# Tuning a minibinder against a Metarhizium Ecp2 domain protein

An arginine on a target helix gave this site its signature, a positive charge paired with an aspartate of the binder. The target was an Ecp2 effector protein domain-containing protein from Metarhizium, and its partner was a 94-residue minibinder. Nothing here was measured; every structure and outcome is a prediction.

Target sequence: MFGGKLLALLPLLQAQVWGLAIKATDLDGNPIKARVFQVASCTSPFGWSPADINDAVGARNKLQIGPDPARSTVTILTGANKCSDISCYGEAKIVVCNNSARDLSLTYYTILQAATESMGPCLNAQVQGKVLTQGFYSEDWNVIVRKKDGSERCVL

Starting binder sequence: GLIPAEADLVIGLAVVRFSGINGLYPEALKIHIMLSDRLAKKPKDKKLSLEEMKKMVKEVLDSDEIDISEEDKKQFFDLFLEAYEEIKDEFDQQ

Modelled complex:
């Protein structure tokens, strides 16, 4: 009851600097669309469990492995299957969900940055040494870092 | 102190904020990779002091492989210290 009001106020204060990113460019000199972090939820109404921080950072670091994470993209479809598993390491997984009306094209480095930005406020929030986060972005997508379900396998 | 994974998160926050302010995307990614590589070589359960983290950050920023202004190096270092205090404050409140 009381926690919801306090959490909503903190993200609004952090959002005041969002206009500063409008001139950023990618490696090809194209403008990077401003991706404003709105809020991170450190809890889940869906019964998600926090992941070990070593595994969560490991899952994130897999997104910087490869020839060009700043240019390589993943398409996150809209509609019924709007969530995509992006990375998995140990007990941790990273998921991106697209709540917008259009397919999104995100670089792996954008997802890496989103996971990093979202995990920061939620480290140890429920359990020491673990993290659960869902970070929401202004283009109606969110990144989830959480523990895998018991039946899920990390094939990567 | 912070274990290497927590330190990596502090560094990553600094990198995200640095690249958002400056648009120095290729150098920000390079700094992040170099620091993550160093942290990955540390024993994963051994806590690093702030002074150890400062030394590691300075060594990377002063590397010949990083080509950014002294002003930008100072800004990155300040962002790193701010991110460290944010993470440390969450520990102290729990």
């Amino acid at each position: 009851m009381f926690g919801g009001k306090l959490l909503a106020l903190l993200p609004l204060l952090q959002a005041q600097v969002w206009g500063l990113a409008i001139k950023a460019t990618d490696l090809d000199g194209n403008p990077i669309k401003a991706r404003v972090f709105q809020v991170a939820s450190c809890t889940s109404p869906f019964g998600w469990s926090p992941a070990d921080i070593n595994d969560a950072v490991g899952a994130r670091n897999k997104l910087q492995i490869g020839p060009d994470p700043a240019r390589s993209t993943v398409t996150i479809l809209t509609g019924a299957n709007k969530c995509s598993d992006i990375s998995c390491y140990g007990e941790a997984k990273i998921v991106v969900c697209n709540n917008s009306a259009r397919d999104l094209s995100l670089t792996y480095y954008t997802i890496l940055q989103a996971a990093t930005e979202s995990m920061g406020p939620c480290l140890n929030a429920q359990v020491q040494g673990k993290v659960l986060t869902q970070g929401f972005y202004s283009e109606d997508w969110n990144v989830i870092v959480r523990k895998k379900d018991g039946s899920e396998r990390c094939v990567l | 102190g912070l274990i290497p994974a927590e330190a990596d998160l502090v560094i990553g926050l600094a990198v995200v904020r640095f690249s958002g302010i400056n648009g120095l995307y290729p150098e920000a990614l390079k700094i992040h990779i170099m620091l993550s590589d160093r942290l990955a070589k540390k024993p994963k359960d051994k806590k690093l002091s702030l002074e150890e983290m400062k030394k590691m950050v300075k060594e990377v920023l002063d590397s010949d492989e990083i080509d950014i202004s002294e002003e930008d190096k100072k800004q990155f270092f300040d962002l790193f210290l701010e991110a460290y205090e944010e993470i440390k404050d969450e520990f102290d409140q729990q």

The binder's first helix supplied much of the starting interface, including the salt bridge from its Asp8 to target Arg60, with support from helices 2 and 4. Each variant was made from the baseline, the best design so far, and compared with it.

## 1. Gly20Glu

Predicted binding under Gly20Glu was preserved. The glycine, in binder helix 1, had only grazed target Leu20 and Ala21. Glutamate formed a salt bridge with target Arg35 but lay near target Glu117, so attraction and repulsion may have cancelled. Binder Tyr25 also gained contact with target Thr25. The baseline stayed unchanged.

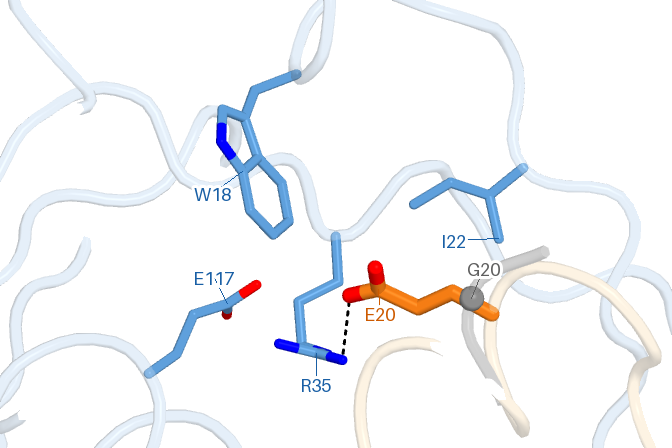
Gly20Glu, with the old residue in gray, the new in orange, and target residues including Arg35 and Glu117 in blue. Throughout, dashed lines are the polar contacts of just the one model drawn; only those that persist from model to model count as bonds in the text.

## 2. Tyr25Leu

The computed effect of Tyr25Leu was neutral for binding. The loop tyrosine had no consistent partner, whereas leucine rested against target Tyr109. Binder Ser19 meanwhile lost its hydrogen bond to target Gln113, perhaps offsetting the new hydrophobic contact. The mutation was not kept.

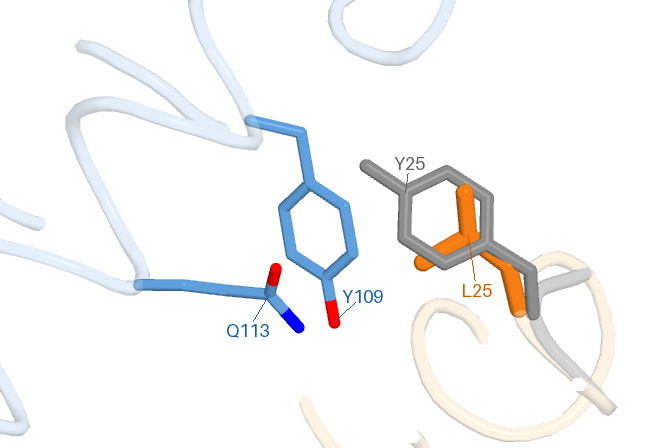
Tyr25Leu near target Tyr109 and Gln113, with the old binder laid onto the new pose.

## 3. Phe91Val

Judged against the baseline, Phe91Val conferred improved predicted binding. The helix 4 phenylalanine had leaned on target Asn124; valine only skimmed target Leu123, Asn124 and Gln128, and binder Glu6 lost contact with that leucine. A bulky aromatic ring may have suited this largely polar loop poorly. This variant became the baseline.

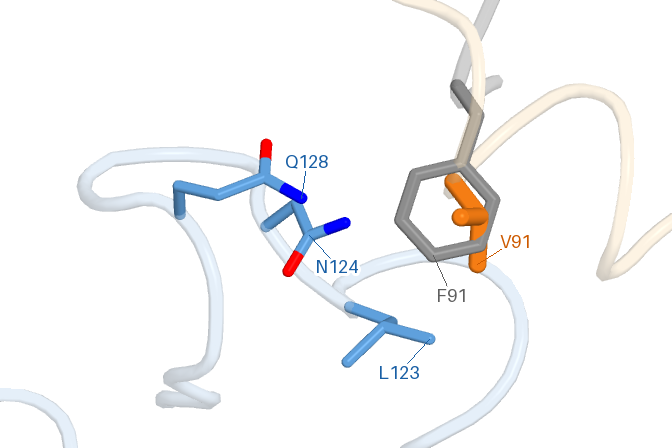
Phe91Val beside target Leu123, Asn124 and Gln128.

## 4. Lys44Tyr

Lys44Tyr was predicted to be highly detrimental to binding. The lysine, in a binder loop, had lain against target Asn54, which tyrosine scarcely reached. A flexible, charged chain may fit this polar spot better than a rigid ring, although that hardly explains so large a loss. Lysine stayed.

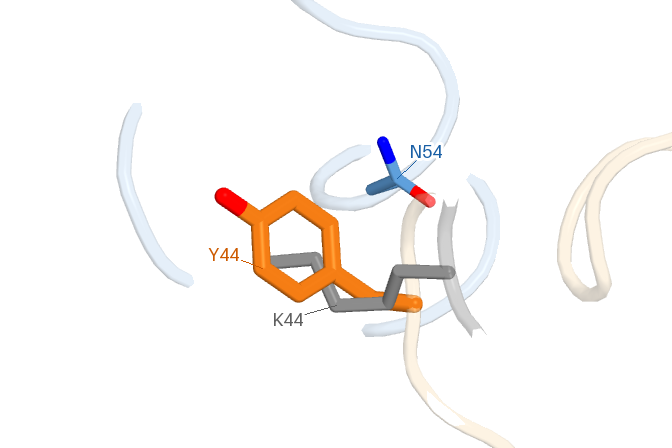
Lys44Tyr next to target Asn54.

## 5. Leu13Tyr

The Leu13Tyr variant was modelled to bind far less tightly than the baseline. In helix 1, leucine had contacted target Thr116. Tyrosine kept that contact, added target Glu117 and Gly120, and hydrogen-bonded to the Glu117 backbone. These gains do not explain the result; possibly the ring was too bulky between closely set helices. Leucine was retained.

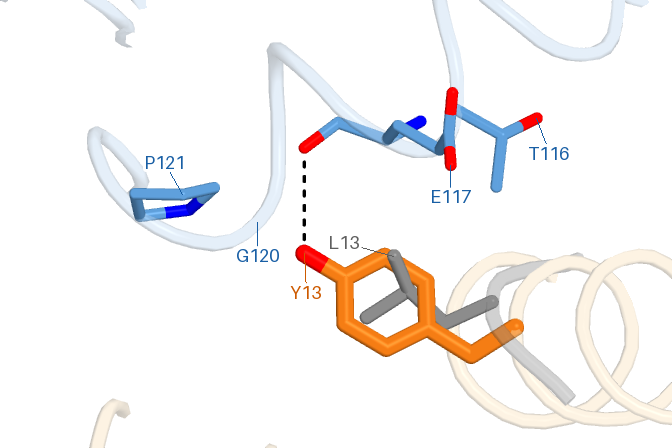
Leu13Tyr facing target Thr116, Glu117, Gly120 and Pro121.

## 6. Val91Gly

Relative to the baseline, Val91Gly strengthened the predicted association. Like valine, glycine made only glancing contact with target Asn124 and Gln128. Elsewhere, binder Leu13 reached target Gly120, while binder Tyr25 left target Ala70. The progression from phenylalanine to valine to glycine suggested that less bulk here let helix 4 settle more comfortably. Glycine was carried forward.

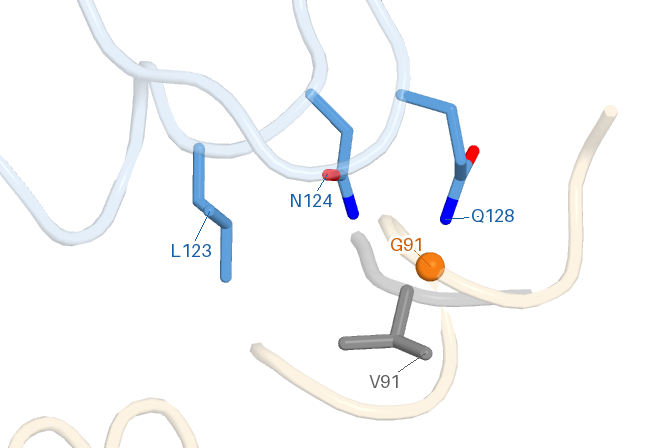
Val91Gly with target Leu123, Asn124 and Gln128.

## 7. Glu90Gln

Under Glu90Gln, predicted binding improved. Both side chains rested on target Pro121 from helix 4, but glutamine added a hydrogen bond to the backbone of target Gly120. An amide can donate a hydrogen bond to a backbone carbonyl, which a charged carboxylate cannot, and this plausibly accounted for the gain. The mutation joined the baseline.

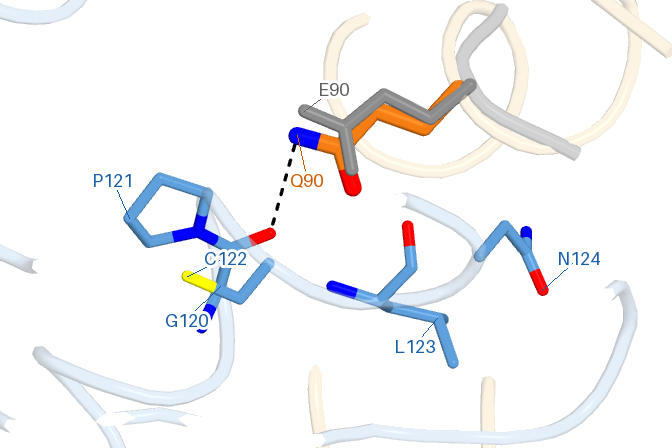
Glu90Gln along the target stretch from Gly120 to Asn124.

## 8. Val15Met

The modelled effect of Val15Met was favorable for binding. The helix 1 valine had brushed target Tyr109, and methionine came only lightly against target Tyr109 and Gln113. Such faint contacts explain little, but the binder also shifted, so the longer, flexible chain may have helped it reseat. Methionine was kept.

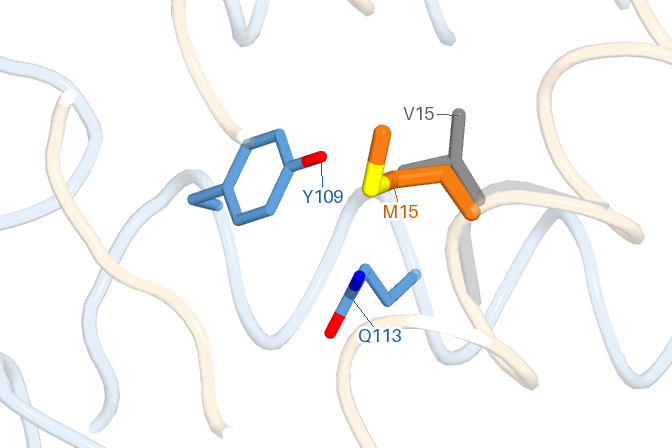
Val15Met near target Tyr109 and Gln113.

## 9. Ser19Gln

Compared with the baseline, Ser19Gln conferred no appreciable change in predicted binding. Serine in helix 1 already hydrogen-bonded to target Gln113. Glutamine preserved that bond and both packed against and hydrogen-bonded to target Tyr109. The cost of ordering a longer side chain may have absorbed the benefit. Serine remained.

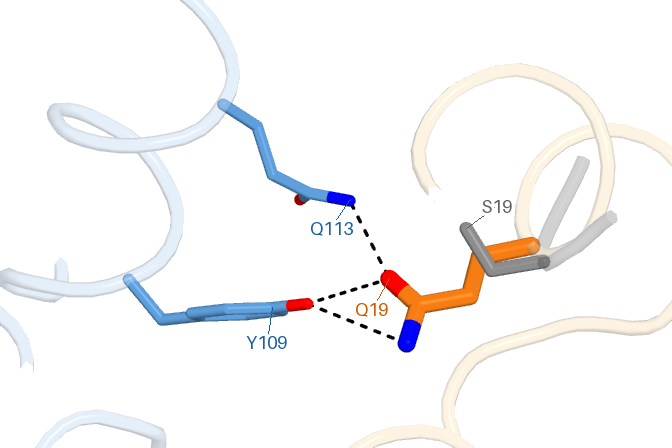
Ser19Gln alongside target Tyr109 and Gln113.

## 10. Leu24Ile

Applied to this binder, Leu24Ile was predicted to be neutral for binding. Either isomer nestled against target Tyr109 from a binder loop, suggesting that the aromatic ring accepted a hydrophobic neighbor of this size wherever it branched. The baseline kept leucine.

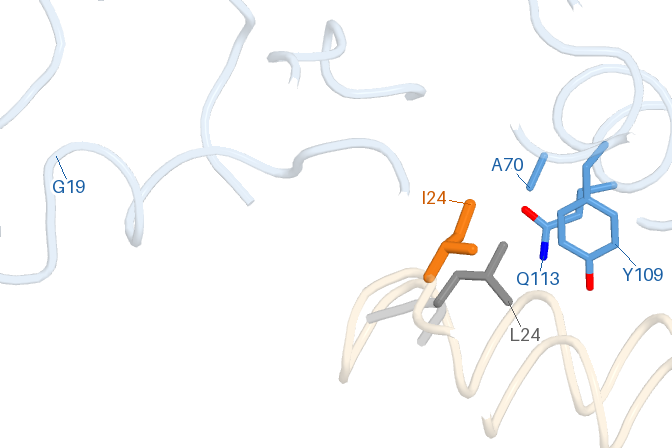
Leu24Ile among target Gly19, Ala70, Tyr109 and Gln113.

## 11. Ala5Asn

The Ala5Asn variant was expected to bind much less tightly than the baseline. Alanine, early in helix 1, had fitted against target Ile53, Asn54 and Val57. Asparagine gained a hydrogen bond to Asn54 but lost Ile53, and the binder moved. A larger, polar group probably sat badly on this partly hydrophobic patch. The mutation was dropped.

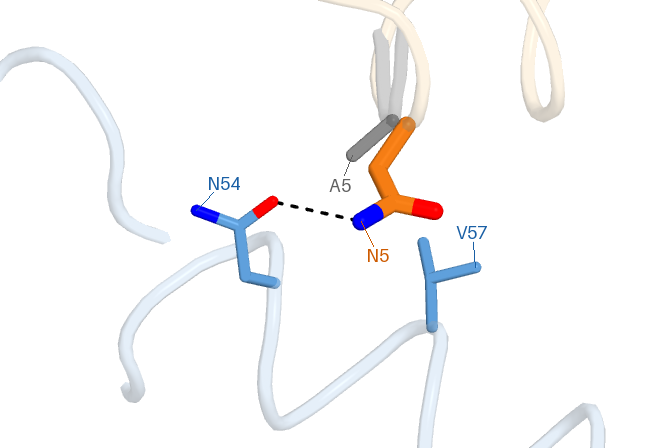
Ala5Asn at target Asn54 and Val57, with the old binder superimposed on the new pose.

## 12. Leu29Met

Relative to the baseline, Leu29Met left the computed association essentially unaltered. From helix 2, methionine kept leucine's contact with target Tyr109 and added target Ala70. Binder Tyr25 met target Leu27 and Tyr109, and binder Ser36 hydrogen-bonded to target Asn61, but binder Leu24 parted from Tyr109. This looked like an exchange between comparable arrangements, and it was not adopted.

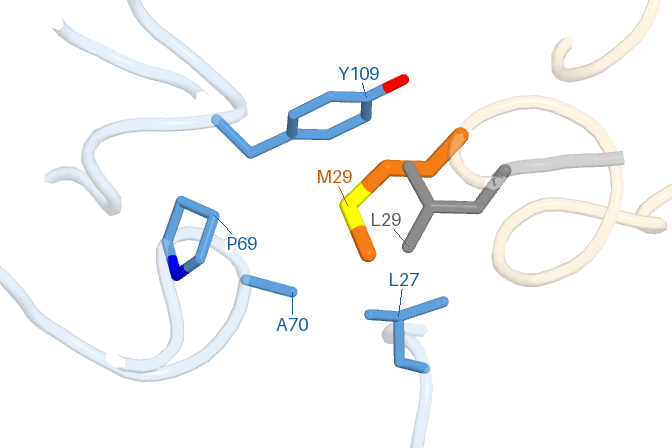
Leu29Met with target Leu27, Pro69, Ala70 and Tyr109.

## 13. Ser36Gln

Modelled binding was maintained under Ser36Gln. Serine and glutamine each hydrogen-bonded from helix 2 to target Gln64, so a short or a long polar chain apparently served. A new contact between binder Leu24 and target Leu27 brought no evident advantage, and the baseline stood.

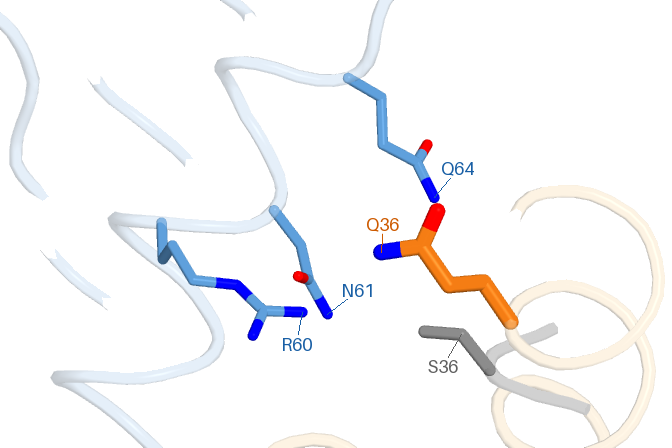
Ser36Gln opposite target Arg60, Asn61 and Gln64.

## 14. Ile87Glu

The predicted effect of Ile87Glu was strongly unfavorable for binding. Isoleucine in helix 4 had covered target Gly120, whereas glutamate hardly met target Gly120 or Leu123. The binder shifted: its Glu6 gained target Leu123, but its Leu24 lost target Tyr109 and its Ser36 lost the bond to target Gln64. Glycine leaves a flat patch on a helix, which likely favored a nonpolar cover over a charge. Isoleucine stayed.

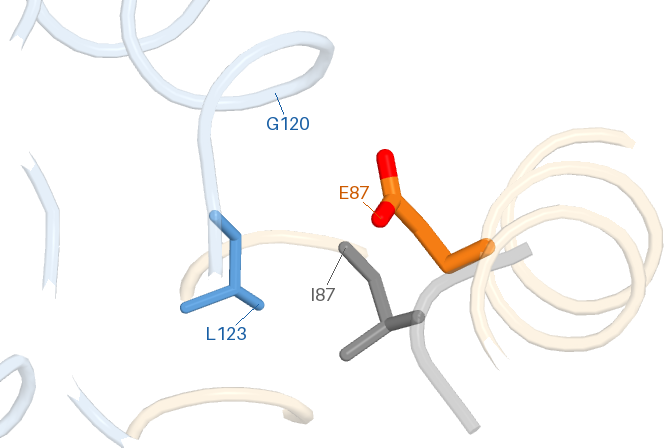
Ile87Glu beside target Gly120 and Leu123.

## 15. Gly12Glu

Judged against the baseline, Gly12Glu conferred greatly diminished predicted binding. The helix 1 glycine had been in marginal contact with target Arg60 and Thr116. The variant could not be placed reliably on the target, so its contacts were unknown. There may have been no room for glutamate, despite the nearby positive charge. Glycine was retained.

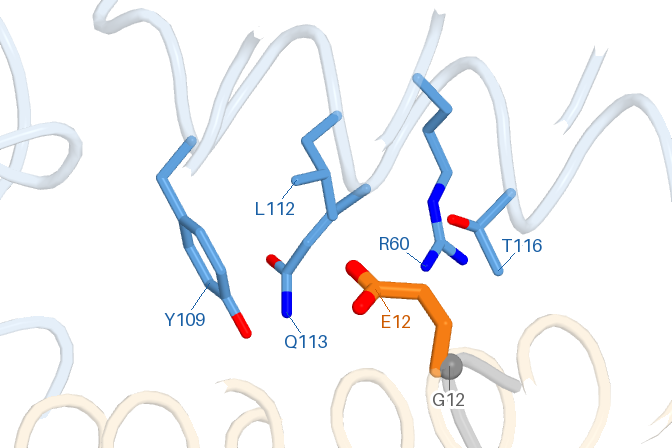
Gly12Glu laid onto the earlier design's pose, with target Arg60, Tyr109, Leu112, Gln113 and Thr116.

## 16. Ala5His

Ala5His was predicted to be severely detrimental to binding. Histidine still touched target Asn54 and Val57, but gave up alanine's contact with target Ile53 as the binder changed position. As with asparagine, the side chain seemed too large for the close approach of helix 1. The variant was set aside.

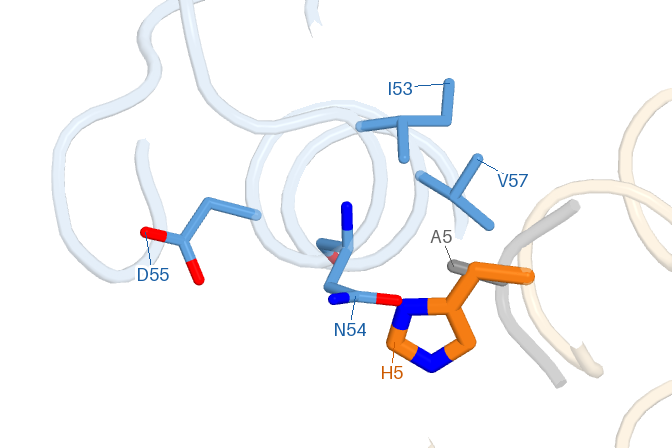
Ala5His against target Ile53, Asn54, Asp55 and Val57.

## 17. Ala5Val

The Ala5Val variant was computed to bind far more weakly than the baseline. Valine retained alanine's contacts with target Ile53, Asn54 and Val57. Further along helix 1, however, binder Leu9 traded target Thr116 for Val57, and binder Leu13 lost target Gly120. Since even a nonpolar replacement fared badly, size was the likeliest problem shared by the mutations here. Alanine remained.

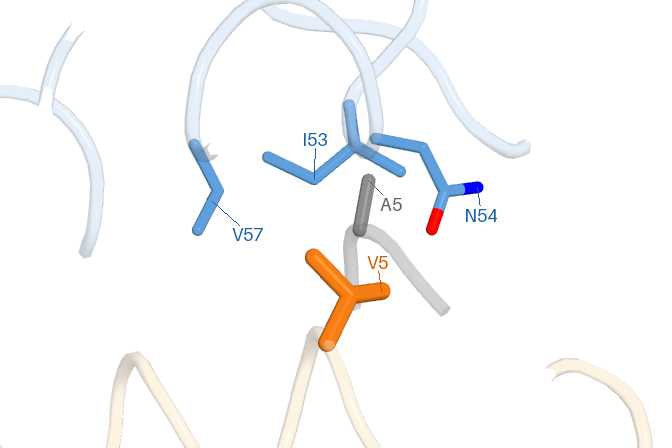
Ala5Val facing target Ile53, Asn54 and Val57.

## The resulting design and its lessons

The best design was variant 8, carrying Val15Met/Glu90Gln/Phe91Gly relative to the start. It was predicted to bind far better than the starting binder, and its interface was modelled with confidence.

Final binder sequence: GLIPAEADLVIGLAMVRFSGINGLYPEALKIHIMLSDRLAKKPKDKKLSLEEMKKMVKEVLDSDEIDISEEDKKQFFDLFLEAYEEIKDQGDQQ

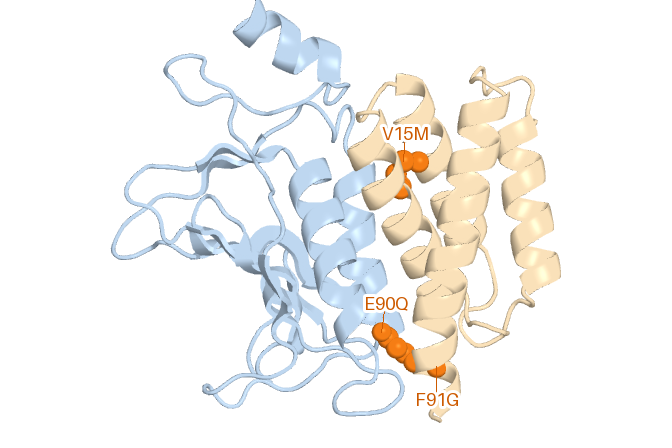
The final complex, with the target in pale blue, the binder in pale orange, and side chains that differ from the start as orange spheres.

The predictions favored a binder whose first helix lay close against the target. Binder Asp8 engaged target Arg60 and Asn61, while binder Leu9, Leu13 and Val16 formed a nonpolar ridge along the target from Gln113 to Leu123. Small residues were preferred at binder Ala5 and Gly12, and leucine over tyrosine at position 13. Methionine was favored at position 15 despite little direct contact.

In helix 4, the predictions favored hydrophobic Ile87 over target Gly120, an amide at position 90 to bond with that glycine's backbone, and minimal bulk at position 91. Binder Leu24, Leu29 and His32 gathered around target Tyr109, and both leucines tolerated a similar hydrophobic replacement. Binder positions 19 and 36 accepted serine or glutamine as partners for target Gln113 and Gln64, respectively.

The binder changes to avoid, on these predictions, were added bulk at positions 5 and 13, glutamate at 12 or 87, and tyrosine in place of Lys44. Room to sit closely appeared to matter more to this target than extra contacts.